The binding site on CusF, a Cu/Ag efflux protein from Sphingomonadales, posed a mixed chemical problem: a partner had to cover nonpolar tryptophan, methionine and proline side chains while satisfying the polar backbone groups among them. Substitutions were explored in a 79-residue minibinder that faced this site with three strands. All structures and changes in binding were computed, not measured.

Target sequence: MKTKCILAASAVVLMAVGACSPEADKQQTPAPKETTAAAPASVQRGKGEGKITAIDTAKGTVTLDHGEIAALKWPPMTMGFEASADLLKGLKVGDRVAFELDWDGAKGRITRIEALPAS

Starting binder: SNKNRDYTVSGRRMGGTVYLAVSKDGRNLPMRAKKEEVDEEFEKFKEKARENIDFDDEEEFEDAMKEFEDFIEEVKNDN

Predicted structure:
């Protein structure tokens, strides 16, 4: 699916950091899928648990009645987040889930989400 | 009728702190403010919401803000 190889992630800007070896300073290990995140200092990762109250796969969103997200200092609240349809596959309204998200100050994007065992 | 609205509004008070949040289309904007500062912080929150949340029209924006205003009034009036 992804036909683009991102091998040009050479840190030319950071050449001084990689001065141990010019060609050995290739951090290609993080060959994750393409991410749209630029990873500036404004992106914060959070973790939480909650119950799915709505899913909209056409818009790629999920609404969670979630507990505290301590890393973001968010109390328990109901909030909507971006989530790819692939991440939401197999989930349904009413499921309890554990999730992780990236928040950039304006958008919360789910990066992981999985159903918790029913009690 | 409730489906004319595709945004989420939440409010919570924990002690002397008020928490608000609005979400639409994956965007979310939270606010945290002490009760003493809530009116000032809410004015800033409204500006940010107008800029960061893509409300369908001015009526949708005003409806969302009215819900927050009603919640703030309830918080100020004690339980």
């Amino acid at each position: 699916m992804k036909t683009k190889c991102i091998l040009a992630a050479s840190a030319v800007v950071l050449m001084a950091v990689g001065a141990c070896s010019p060609e050995a300073d290739k951090q290609q290990t993080p060959a994750p899928k393409e991410t749209t995140a630029a990873a500036p200092a404004s992106v914060q990762r959070g973790k939480g648990e909650g119950k799915i109250t709505a899913i909209d796969t056409a818009k790629g969103t999920v609404t969670l009645d979630h507990g505290e997200i301590a890393a973001l200092k968010w109390p328990p609240m109901t909030m909507g987040f971006e989530a790819s349809a692939d991440l939401l596959k197999g989930l349904k309204v009413g499921d309890r889930v554990a999730f992780e998200l990236d928040w950039d100050g304006a958008k919360g994007r789910i990066t992981r989400i999985e159903a918790l065992p029913a009690s | 009728s409730n489906k004319n609205r595709d945004y989420t509004v939440s409010g919570r008070r924990m002690g002397g702190t008020v928490y608000l949040a609005v979400s639409k289309d994956g965007r979310n904007l939270p606010m945290r403010a002490k009760k003493e500062e809530v009116d000032e912080e809410f004015e800033k929150f409204k500006e940010k919401a107008r800029e960061n949340i893509d409300f369908d029209d001015e009526e949708e924006f005003e409806d969302a803000m009215k819900e927050f205003e009603d919640f703030i009034e309830e918080v100020k009036n004690d339980n």

Below, target residues are marked as such, and all others belong to the binder.

The first variant combined P30M, at a third-strand proline lying against target W74 and W103, with N52F, at a helix position lacking steady target contact. Engineered into the starting design, the pair roughly preserved predicted binding and was not kept. M30 touched target W74 and M79, and F52 reached target A106, so contacts changed without evident net benefit.

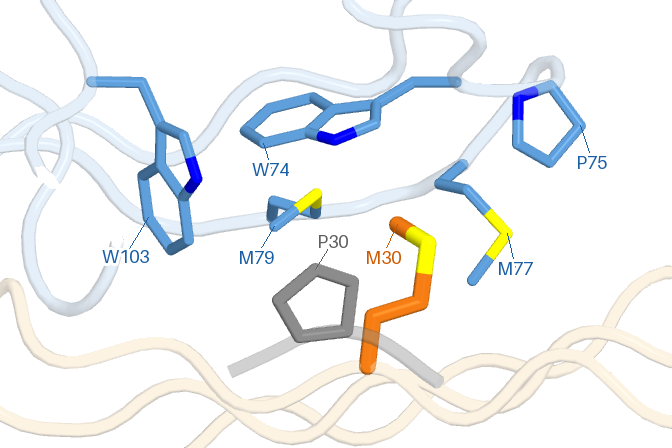
P30M near target W74, M79 and W103, with the old side chain gray, the new one orange and target residues blue. Here and below, any dashes link polar atoms that lie close in one sampled model; the text goes by what most predictions agree on, which may be fewer bonds.

S23R and N28Y replaced two residues hydrogen-bonded to the backbone of target G80; N28 also engaged target M79, W103 and A106. Relative to the starting design, they greatly weakened the predicted association. No reliable binding arrangement emerged, perhaps because such large side chains could not fit close to the target backbone.

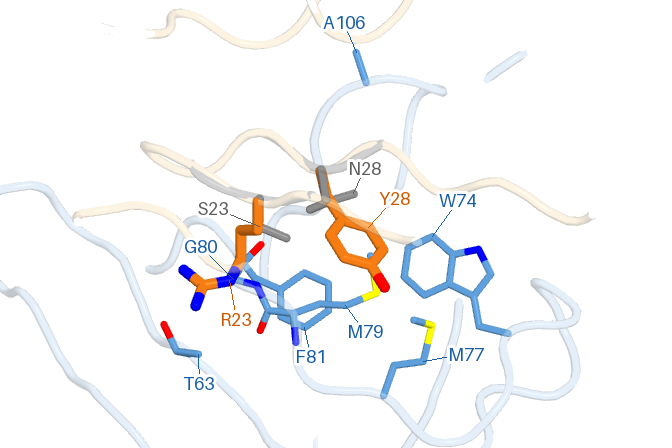
S23R and N28Y, laid onto the earlier pose, near target M79, G80 and A106.

L20A shortened a second-strand leucine that only grazed target M77. The result was a loss in predicted affinity, and the binder could not be placed with confidence. Because strand side chains alternate between faces, L20 may have supported the binder's own core.

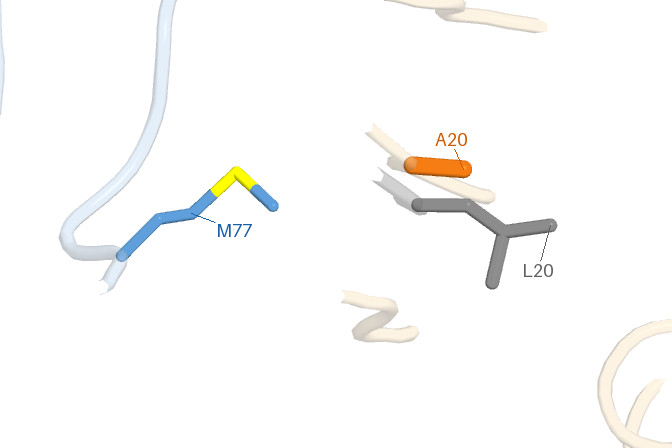
L20A beside target M77.

L20S made the same leucine polar, while S23T added a methyl group to the serine contacting target G80. Together they sharply loosened modelled binding, leaving the complex uncertain. Either a poorer core or crowding at the target backbone could have been responsible.

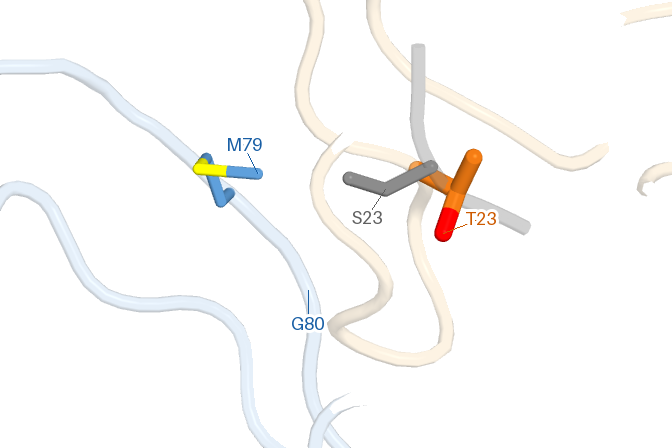
S23T, laid onto the earlier pose, near target M79 and G80.

L20P, at the leucine skirting target M77, was paired with P30M, at the proline against target W74 and W103. The pair weakened the computed association and gave no dependable pose. Proline lacks the amide hydrogen used in strand pairing, making L20P a plausible cause, although it was not tested alone.

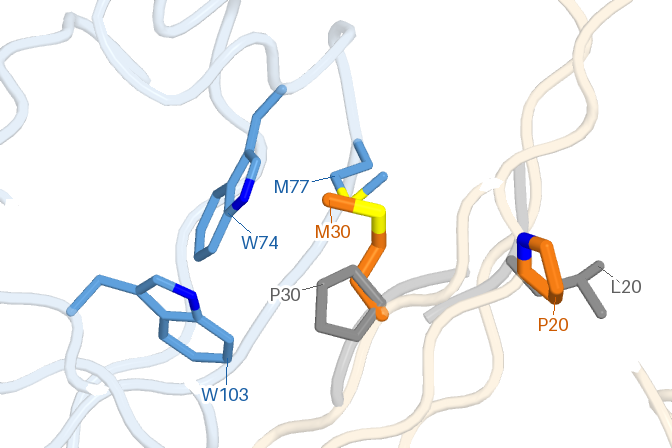
P30M and L20P with target W74, M77 and W103.

R32L replaced a third-strand arginine that rested against target K73. Predicted affinity fell. The binder's placement became uncertain, possibly because leucine lacked the reach and hydrogen-bonding capacity suited to this target loop.

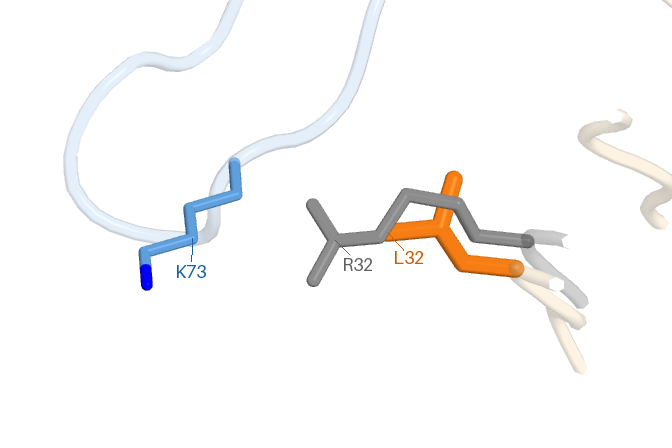
R32L beside target K73.

P30A removed the proline ring touching target W74 and W103. It tightened predicted binding and was carried forward as the best design so far. In a shifted pose, A30 kept both contacts and formed a backbone hydrogen bond with target A106, plausibly through its newly available amide hydrogen. R12 gained contact with target P75 and Y19 with target W74, whereas A21 left target M77 and M79, and D6 lost its salt bridge to target K59.

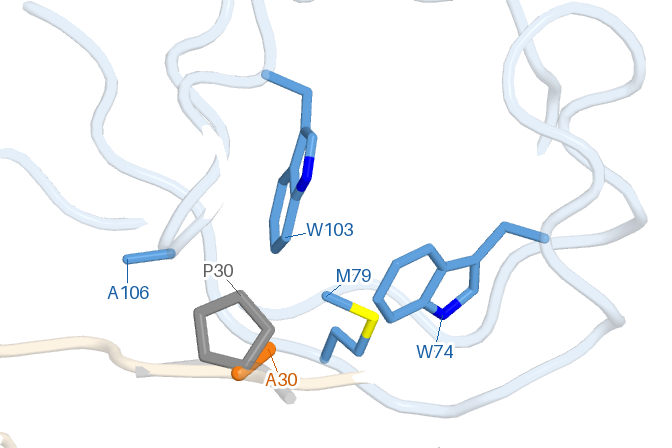
P30A near target W74, W103 and A106, with the old binder laid onto the new pose.

L29I altered a third-strand leucine touching target A106, and K48R a helix lysine with no persistent target contact. Relative to the best design so far, they greatly weakened the modelled association. No trustworthy complex was obtained, so contacts could not explain the cost of these conservative changes.

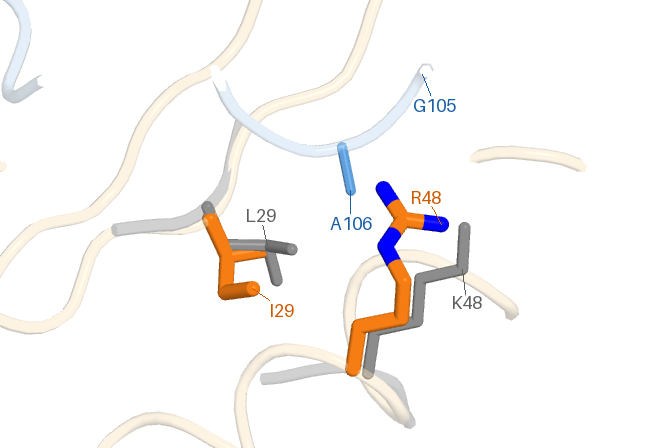
L29I and K48R with target G105 and A106.

R12K changed a first-strand arginine that touched target P75 and M77 and bonded to the backbone of target P76, while L29F enlarged the leucine at target A106. The variant lost predicted affinity. Both new residues retained those contacts, and S23 and N28 gained hydrogen bonds to target G80, leaving the decline unexplained.

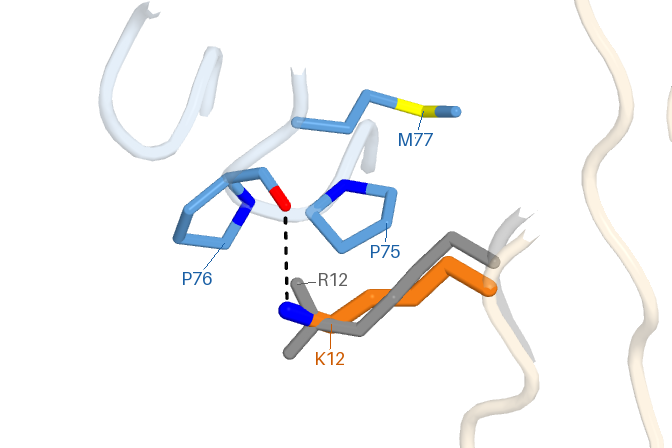
R12K near target P75, P76 and M77.

Y19W enlarged a second-strand tyrosine that lay against target W74, P75 and M77 and bonded to the backbone of target K73. Introduced alone, it loosened modelled binding. The pose shifted, W19 held only target W74 and P75, and R32 lost its contacts with target L72 and W74. The indole may have been too bulky for this loop.

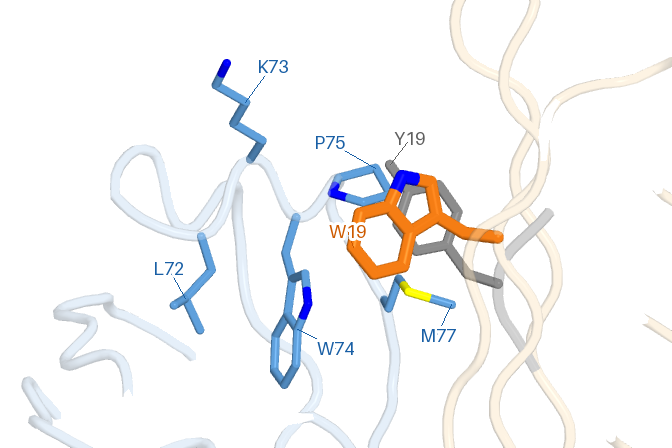
Y19W near target K73, W74, P75 and M77.

L20V changed the leucine grazing target M77, and A30I the alanine contacting target W74, W103 and A106. They strengthened the predicted association, and both were kept. The pose shifted again, with I30 against target W74, M77 and W103, A21 back on target M77, and V20 still marginal to the interface. Fuller nonpolar packing and the strand preference of β-branched residues may both have helped, but the substitutions were not separated.

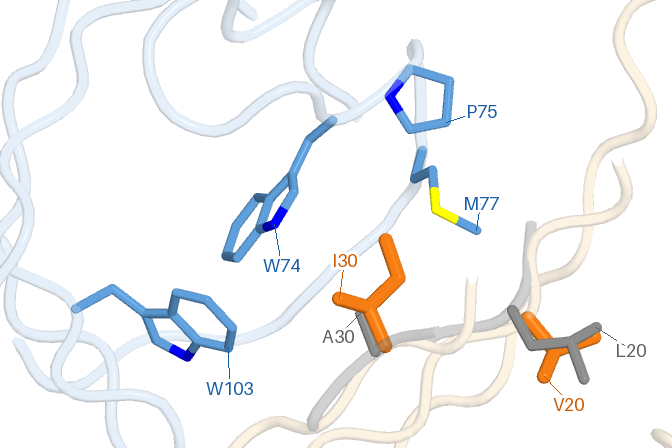
A30I and L20V near target W74, M77 and W103, with the old binder laid onto the new pose.

D25G removed a loop aspartate salt-bridged to target K59, and N52Y enlarged a helix residue that brushed target A106. The outcome was a large loss in computed affinity. G25 scarcely reached target T61, while Y52 settled against target A106. The missing charge pair, a more flexible loop or the added ring could each have contributed.

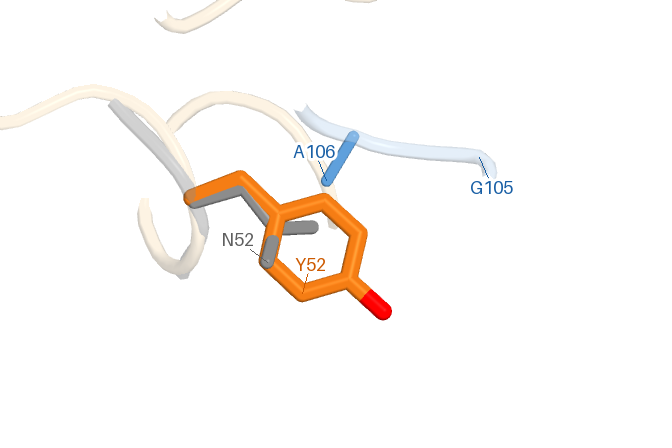
N52Y near target G105 and A106, with the old binder laid onto the new pose.

K3P, at a loop position without lasting target contact, accompanied Y19W, where tyrosine now touched target P75 and M77. Built into the best design so far, they loosened predicted binding. W19 added target W74, but S23 lost its packing against target G80 and N28 its hydrogen bond to target W103, suggesting a disturbance across the sheet.

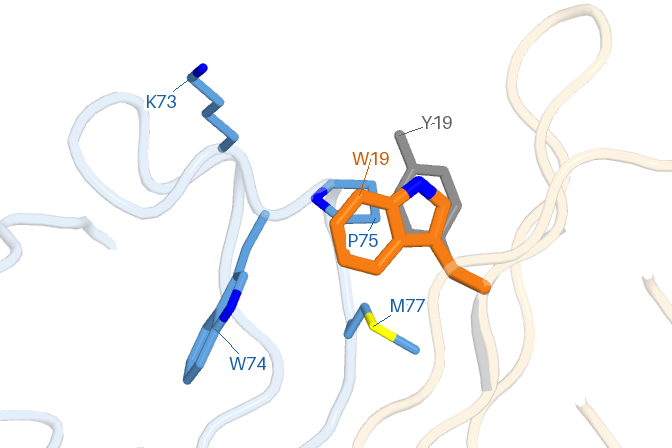
Y19W with target K73, W74, P75 and M77.

R12L replaced the arginine contacting target P75 and P76, and A21I the second-strand alanine against target M77 and M79. The modelled association became far weaker, with no well-defined arrangement. Leucine could not supply arginine's side-chain hydrogen bond to the target backbone, and isoleucine may have crowded the methionines.

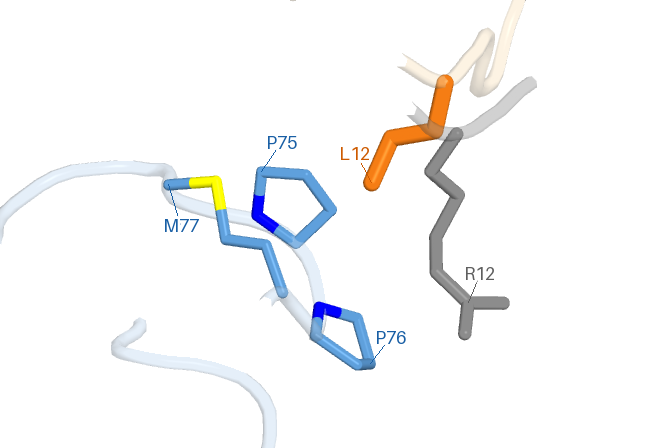
R12L near target P75, P76 and M77.

Y19W was then made alone in the best design so far, at the tyrosine touching target P75 and M77. Predicted affinity dropped. W19 kept both partners, but S23 again lost packing against target G80, and N28 lost its contact with target F81 and its bond to target W103. These changes thus did not require K3P, consistent with excess bulk at position 19.

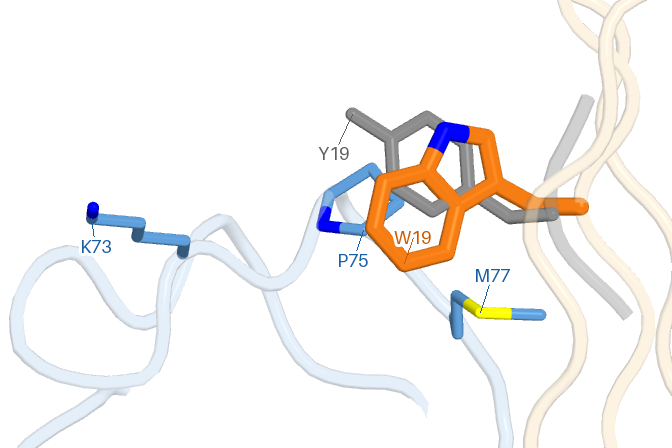
Y19W beside target K73, P75 and M77.

S10E lengthened a first-strand serine that touched target T78 and bonded to its backbone, while Y19L replaced the tyrosine on target P75 and M77. Together they tightened predicted binding and were carried forward. E10 kept the bond and reached target M77, and L19 covered target W74, P75 and M77. G26 and N28 gained hydrogen bonds to the target backbone at E82 and G108, respectively, although D25 lost its salt bridge and N28 its bond to target W103. The smaller leucine may have let the sheet settle, but neither substitution was isolated.

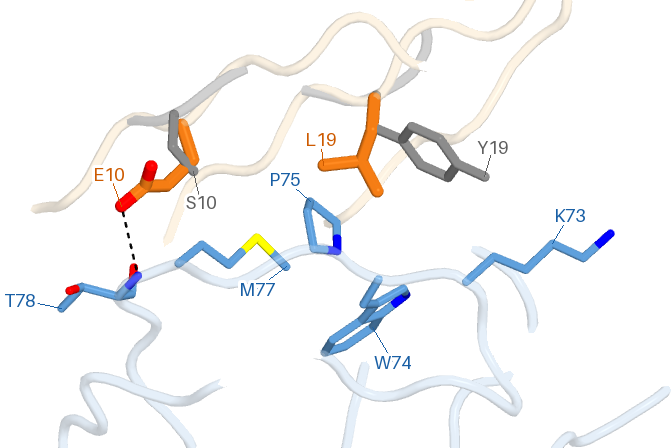
Y19L and S10E near target W74, P75, M77 and T78, with the old binder laid onto the new pose.

T8I replaced a first-strand threonine bonded to the backbone of target T78, and L19Y reversed the substitution facing target W74, P75 and M77. Relative to the best design so far, they greatly weakened the predicted association. I8 touched target T63 and T78 without the bond, Y19 held only target P75, and G26 lost its bond to target E82. Both the missing hydroxyl and the restored ring may have mattered.

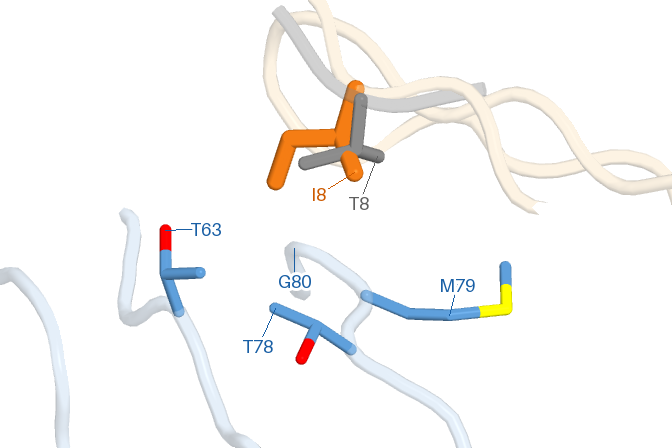
T8I near target T63 and T78.

N28A truncated the third-strand asparagine that touched target M79 and G108 and bonded to the backbone of target G80 and G108. It brought a large loss in predicted affinity. A28 instead contacted target W103 and A106, while L19, S23 and G26 lost interactions with target M77, G80 and E82, respectively. The asparagine amide probably anchored the sheet by bridging two target strands.

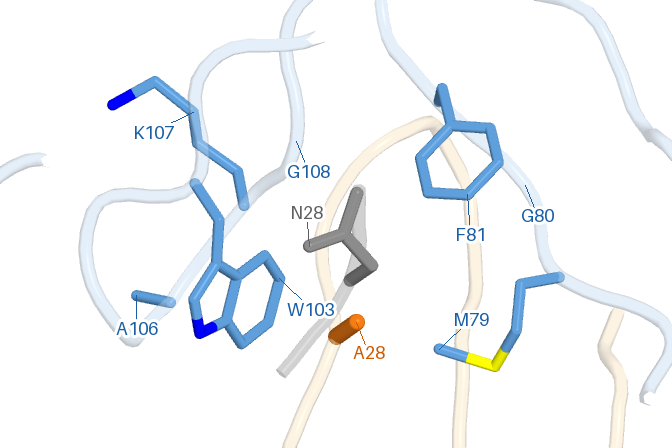
N28A near target M79, G80, W103, A106 and G108.

The best design overall carried S10E, Y19L, L20V and P30I, the last reached through alanine. It was predicted to bind far better than the start, with a confidently modelled interface.

Final binder: SNKNRDYTVEGRRMGGTVLVAVSKDGRNLIMRAKKEEVDEEFEKFKEKARENIDFDDEEEFEDAMKEFEDFIEEVKNDN

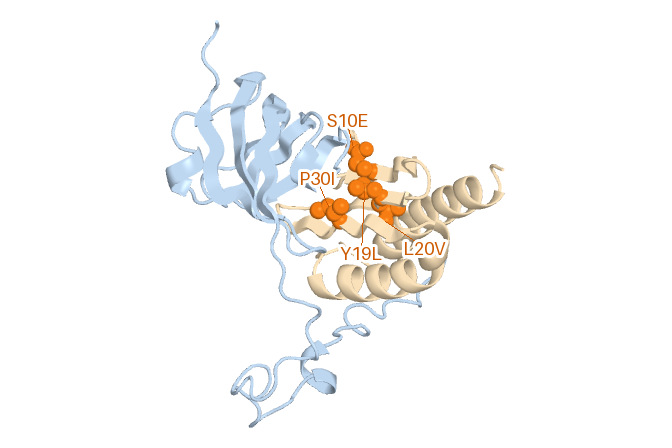
The final complex, with the target pale blue, the binder pale orange and side chains differing from the start as orange spheres.

For this target, the predictions favored aliphatic side chains on the nonpolar patch, flanked by hydrogen bonds to exposed backbone. L19 and I30 covered target W74, P75, M77, M79 and W103, with a small A21 alongside. T8 and E10 bonded to target T78, R12 to target P76, S23 to target G80, G26 to target E82, N28 to target G80 and G108, and R32 to target L72. Single substitutions most directly supported keeping asparagine at 28 and arginine at 32, and avoiding tryptophan at 19, proline at 30 and alanine at 20, where leucine or valine served. Less certainly, since the changes came in pairs, the predictions argued against enlarging positions 21 and 23, replacing L29, or removing the polar groups at 8, 12 and 25.